Mutating a minibinder against a bacterial glutaredoxin

The target is a bacterial glutaredoxin, a small thiol-disulfide redox protein. Its site here consists mostly of loops and helices, with an aromatic and proline-containing patch bordered by charged residues.

Target: MAANIEIYTWSTCPFCIRAKALLDKKQAEYQEYTIDGDDVEREKMAKRANGRRSLPQIFIKDQHIGGCDDLYELEDQGKLDQLLEV

Starting binder, 91 residues: SPSSSLKNLSKKERKIVEELAGNFLDHMRDSKRDFIKRKLRKAGIPPTEKIVEKVLKKEKKKHLKEDAKFFKENFGEKLADKFVELVAELQ

Folding the sequences together gives this model.
């Protein structure tokens, strides 16, 4: 069973595009919330993201991972594949 | 003046440039700074403000260049140049 992955994005955000590219490379299934111009959804995201308002914000198994840099750091450390599993 | 980078842009263009420049700076302030501190601690280097800022300046320059390239590919050179100008203006 694959891990539950959620990512909040803006459709034209370069960091969002790069984060999704990594998840796509892993063939991960993720729930994307595209929230362009939606301040209410951005505040909801920020509450889950420990006050972070930048895009993207990523959650795996309901744990706040962080943004694009944090996701790529897990990959660089060799930890992302394990996290994406059940 | 604070809005000179946005001269001669349509309302739609201005919104795009403002949102992406704002998000770039927010990312540097909240995610990249924390990432740098973690990397320094793992390397056994105390993450003093001086060291973090030095690394952050280098990372900002690198990522701004990369983001401007993505911006150019998606929105053209005019808006990519305005993105870079606005980031510099707001730093």
């Amino acid at each position: 069973m694959a891990a539950n992955i959620e990512i909040y994005t803006w459709s034209t955000c370069p960091f969002c595009i790069r984060a999704k590219a990594l998840l796509d490379k892993k063939q991960a299934e993720y729930q994307e919330y595209t929230i362009d111009g939606d301040d209410v959804e951005r505040e909801k995201m920020a509450k889950r993201a420990n006050g972070r308002r930048s895009l993207p914000q990523i959650f795996i198994k309901d744990q706040h991972i962080g943004g694009c840099d944090d996701l790529y750091e897990l990959e660089d450390q060799g930890k992302l594949d394990q996290l994406l599993e059940v | 003046s604070p809005s000179s980078s946005l001269k001669n842009l349509s309302k739609k263009e201005r919104k795009i440039v403002e949102e992406l420049a704002g998000n770039f700076l927010d990312h540097m302030r909240d995610s990249k700074r924390d990432f740098i501190k973690r990397k320094l601690r793992k390397a056994g280097i105390p993450p003093t403000e001086k060291i973090v800022e030095k690394v952050l300046k280098k990372e900002k320059k690198k990522h701004l260049k990369e983001d401007a390239k993505f911006f150019k590919e998606n929105f053209g050179e005019k808006l990519a140049d305005k993105f870079v100008e606005l980031v510099a203006e707001l730093q």

All structures and binding effects below are a model's estimates, not measurements. Mutations are always in the binder, and each step is made from, and compared with, the best design so far.

Step 1. What does L20→K + N23→S + D26→Y do in helix 1?

Prediction: The modelled interface deteriorates. Originally L20 lies against target C13 and P14, N23 touches target W10 and hydrogen-bonds to the target L55 backbone, and D26 pairs with target R42. The variant cannot be placed reliably, so its contacts are unknown and no single mutation can be blamed.

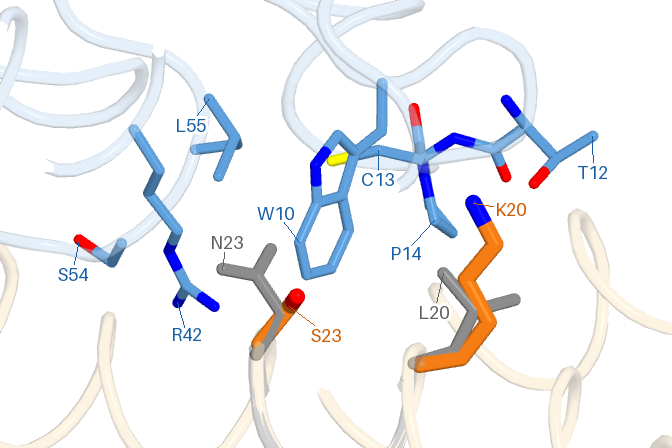
N23→S and L20→K on the earlier pose, with old side chains gray, new ones orange, and target residues including W10, P14 and L55 blue. Each close-up shows one of several predicted models, with close polar atoms joined by dashes; the text counts only contacts that most of the models share.

Step 2. How does D34→P fare in helix 1?

Prediction: Modelled affinity is about the same. The salt bridge to target R52 disappears, and proline makes no stable contact. New hydrogen bonds, from the binder D30 backbone to target R52 and from binder S31 to target D70, may compensate.

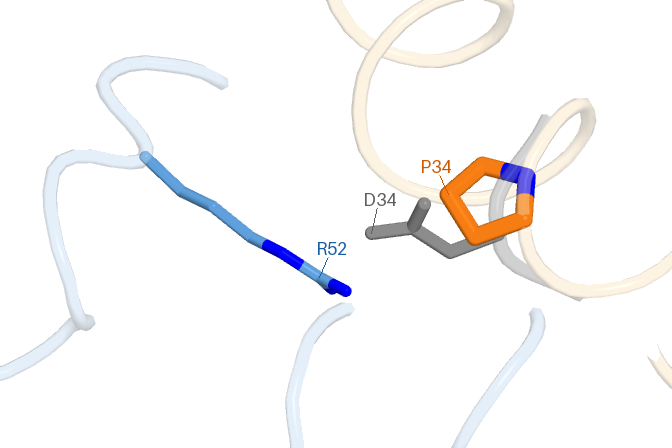
D34→P with target R52.

Step 3. What follows from E19→Y + S31→A, also in helix 1?

Prediction: The modelled interface holds level. Tyrosine keeps glutamate's contact with target W10 and reaches target G37. Alanine rests against target R52, which serine only grazed. Together these additions bring no evident gain.

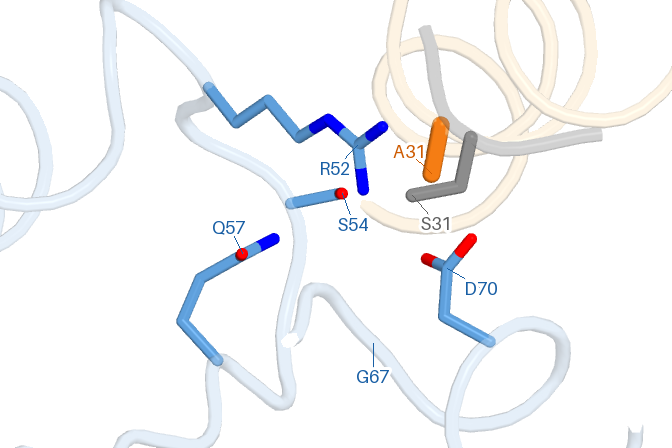
S31→A with target R52, S54 and Q57.

Step 4. What about F70→M in helix 2?

Prediction: Expected affinity hardly moves. Methionine stays on target P14 and trades target R18 for I17, suggesting that an aromatic ring is dispensable here.

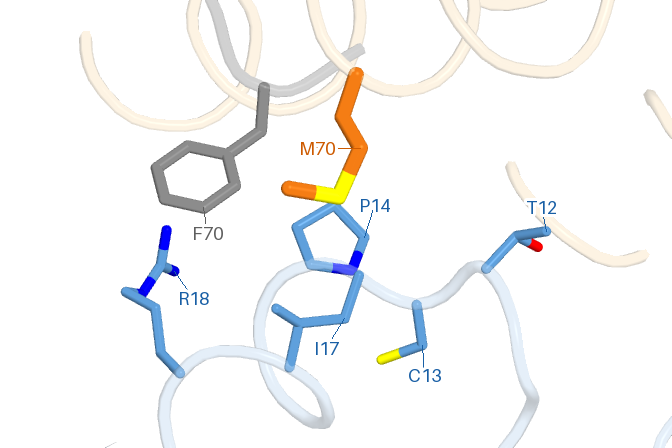
F70→M with target P14, I17 and R18.

Step 5. How does S31→Y + F70→D compare?

Prediction: Binding is about as likely, by the model. Tyrosine reaches target D69, while aspartate keeps target P14 and forms a salt bridge with target R18. Binder K32 and D34 lose their salt bridges, which may cancel any benefit.

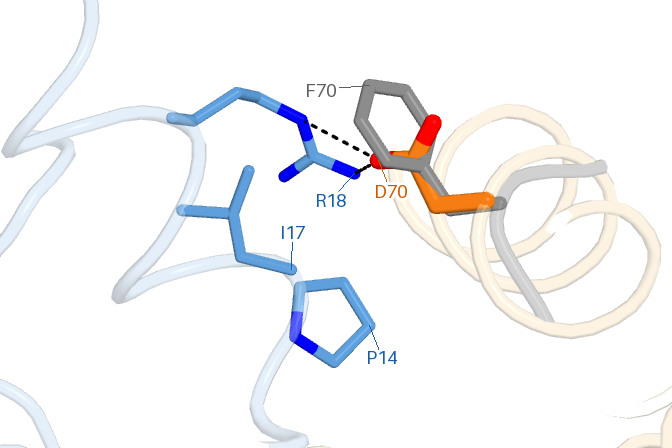
F70→D with target P14, I17 and R18.

Step 6. What happens with N23→E + S31→N + F70→Y?

Prediction: Modelled affinity stays similar, although the binder shifts. Position 23 keeps target W10 but exchanges target L55 for P14, asparagine 31 hydrogen-bonds to target S54, and tyrosine only brushes target I17. A new salt bridge from binder E66 to target R18 may offset the one lost between binder D26 and target R42.

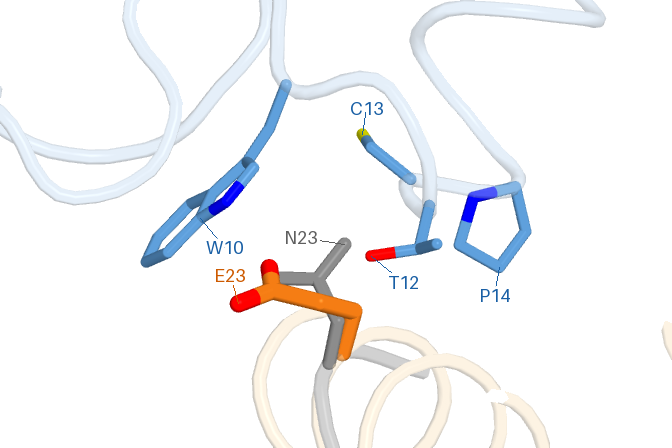
N23→E with target W10 and P14, the old binder laid onto the new pose.

Step 7. What is the effect of D30→E + S31→D + F70→I?

Prediction: The modelled interface is comparable. In helix 1, glutamate adds hydrogen bonds to the target backbone at R53 and S54. Aspartate 31 pairs with target R52 but sits near target D70, so attraction and repulsion may balance. Isoleucine retains only target P14.

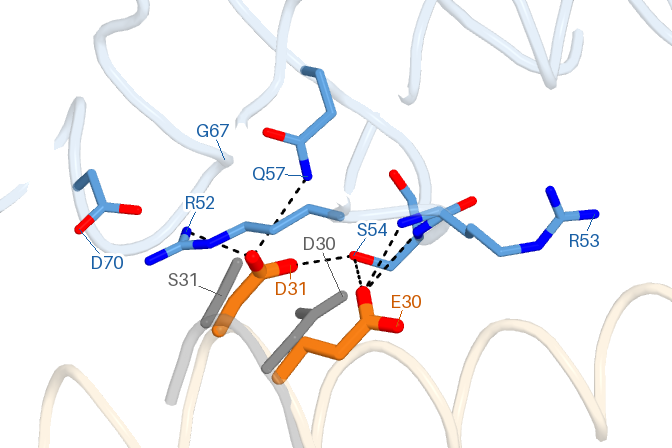
S31→D and D30→E with target R52, R53, S54 and D70.

Step 8. Where does E66→Q + F70→M in helix 2 lead?

Prediction: Computed affinity is essentially unchanged, leaving the start as the best design so far. Position 66 only skims target R18 with or without its charge, and methionine again meets target P14 and I17.

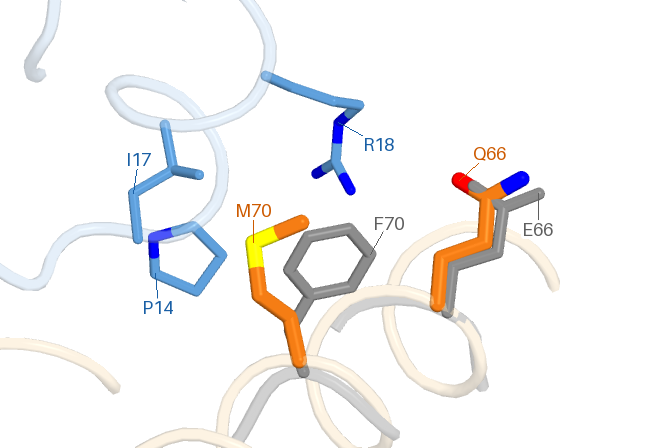
F70→M and E66→Q with target P14, I17 and R18.

Step 9. What does E19→D + H27→Y + F70→V do?

Prediction: The variant is predicted to bind far more tightly, and all three mutations carry forward. In helix 1, histidine 27 touches target F15 and hydrogen-bonds to target D69. Tyrosine keeps both interactions, adds target S54 and P56, and hydrogen-bonds to the target backbone at C68 and D69.

Aspartate 19 stays on target W10, and valine keeps target P14 while giving up R18. Tyrosine's longer reach and hydroxyl are therefore the likeliest explanation, though it is never tested alone.

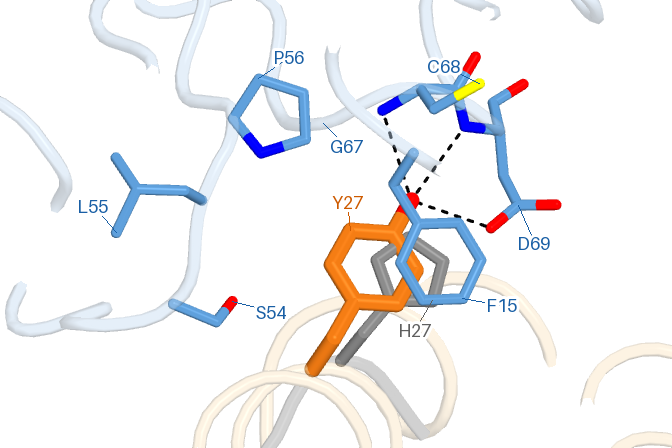
H27→Y with target F15, P56, C68 and D69.

Step 10. How does H63→D fare in helix 2?

Prediction: The modelled interface improves greatly, and the mutation joins the best design so far. Like histidine, aspartate lies against target F15, but it also forms a salt bridge with target R18. That attraction apparently outweighs the nearby negative charge of target D69. Binder V70 also gains contact with target I17 and R18.

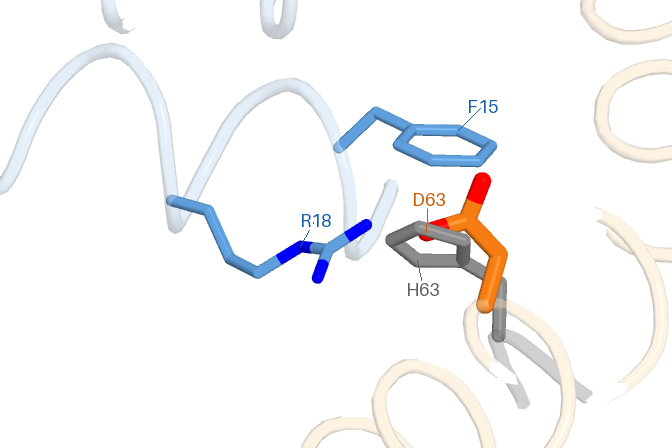
H63→D with target F15 and R18.

Step 11. What about F75→D, further along helix 2?

Prediction: The variant is much less likely to bind, by the model. Phenylalanine rests against target T12, whereas the aspartate variant has no dependable placement. Replacing a large nonpolar ring with a charge may disrupt this contact or the binder's own packing.

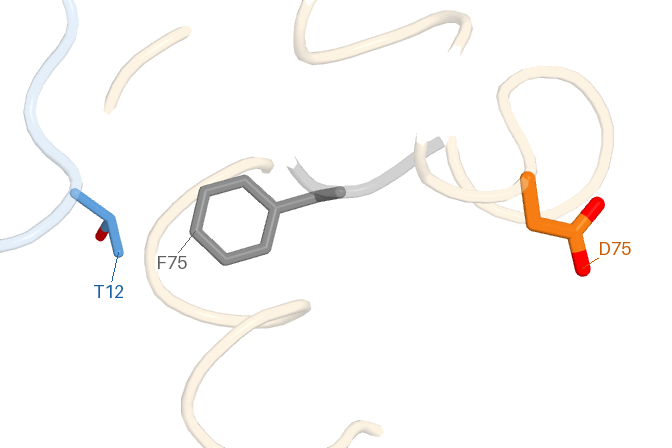
F75→D on the earlier pose, with target T12.

Step 12. What follows from D30→V + V70→E + F75→Y?

Prediction: Expected affinity decreases. Valine 30 loses aspartate's hydrogen bonds to target R53 and S54, which a nonpolar side chain cannot supply. Glutamate 70 keeps target R18 but leaves P14 and I17, and tyrosine only grazes target T12. Any of these losses could contribute.

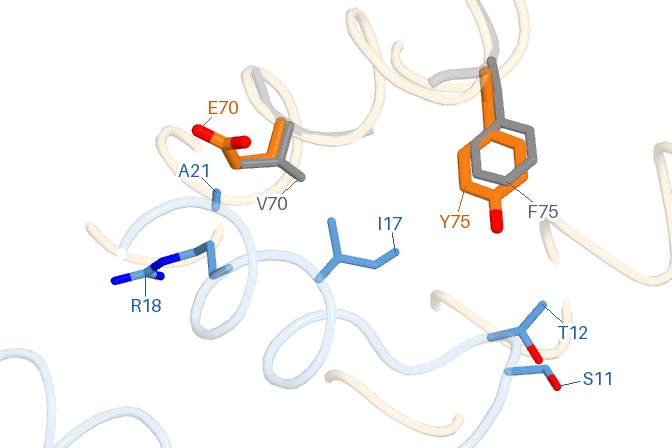
V70→E and F75→Y with target T12, I17 and R18, the old binder laid onto the new pose.

Step 13. How does F35→Y + D67→W compare?

Prediction: This variant is predicted to bind more weakly. In helix 1, tyrosine retains target D69 and E73 but loses target D70. In helix 2, tryptophan stays on target P14 and F15 but gives up the salt bridge to target R18, although binder E66 gains one. Binder F24 and M28 come away from target F15, perhaps displaced by the added bulk.

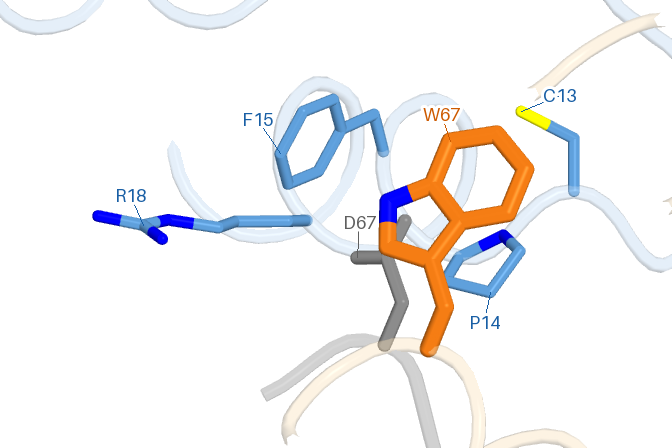
D67→W with target P14, F15 and R18.

Step 14. What happens with L20→V + R38→N + E66→W?

Prediction: Modelled affinity holds steady. Valine keeps target T12 and P14 but loses C13, and tryptophan touches target R18 as glutamate does. Asparagine 38, in helix 1, forfeits salt bridges to target D70 and E73. Either these matter little or new contacts, such as binder I16 on target T12, make up for them.

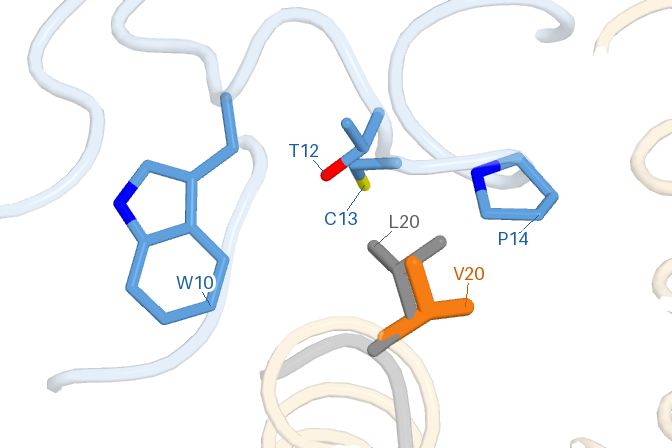
L20→V with target T12, C13 and P14.

Step 15. What is the effect of L20→I + F24→V + R38→K, all in helix 1?

Prediction: The modelled interface deteriorates. Lysine preserves arginine's salt bridges, and isoleucine loses target C13, as valine does in step 14 without a net penalty. Suspicion thus falls on position 24. Valine still touches target F15 and adds P14, but may seat the helix less well than a ring. Binder D26 also loses its salt bridge to target R42.

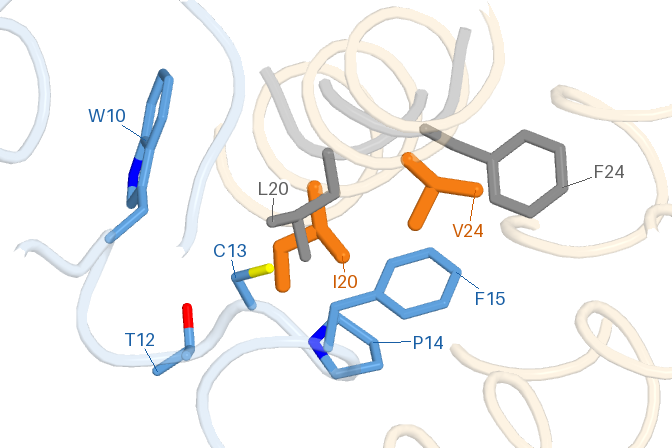
L20→I and F24→V with target C13, P14 and F15.

Step 16. Where does D30→E + F71→V lead?

Prediction: Computed affinity increases, and both mutations are kept. Glutamate preserves aspartate's hydrogen bonds to target R53 and S54 and adds packing against S54. In helix 2, valine settles on target P14, which phenylalanine scarcely reaches. Binder N23 moves its hydrogen bond from the backbone of target L55 to that of T12. D30→E also appears in the neutral step 7, so the gain may depend on valine or on the mutations kept since.

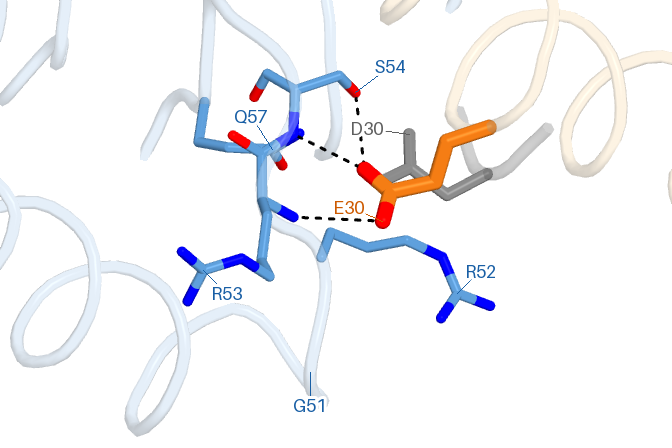
D30→E with target R52, R53 and S54.

The best design overall is the start plus E19→D + H27→Y + D30→E + H63→D + F70→V + F71→V, and it is predicted to bind far more tightly than the start, with a confidently modelled interface.

Final binder: SPSSSLKNLSKKERKIVEDLAGNFLDYMRESKRDFIKRKLRKAGIPPTEKIVEKVLKKEKKKDLKEDAKVVKENFGEKLADKFVELVAELQ

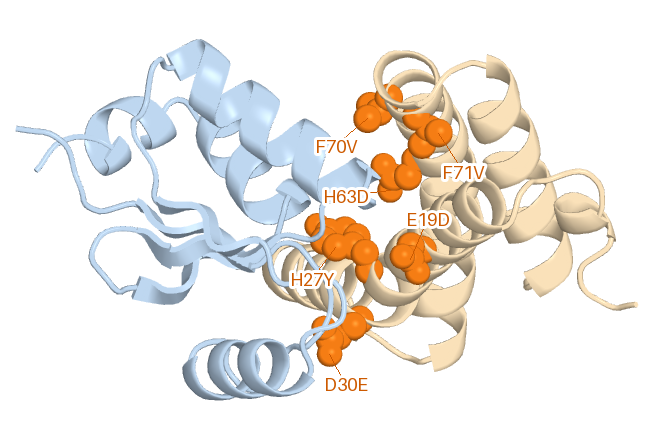
The final complex, with the target pale blue, the binder pale orange and side chains that differ from the start as orange spheres.

The predictions favor a binder that surrounds target T12, P14 and F15 with nonpolar side chains: leucine at 20, phenylalanine at 24 and 75, and valine at 71. They favor tyrosine at 27, spanning target F15 and the backbone at C68 and D69, an acid at 30 for the target's R52 to S54 loop, and aspartates at 63 and 67 facing target R18. Of these preferences, only those at 63 and 75 rest on single mutations.

Binder positions 19, 31, 34, 38, 66 and 70 appear more tolerant. The predictions argue against aspartate at 75 and, less certainly, against valine at 24 or 30, a bulky replacement for aspartate 67, or the combination of lysine 20, serine 23 and tyrosine 26.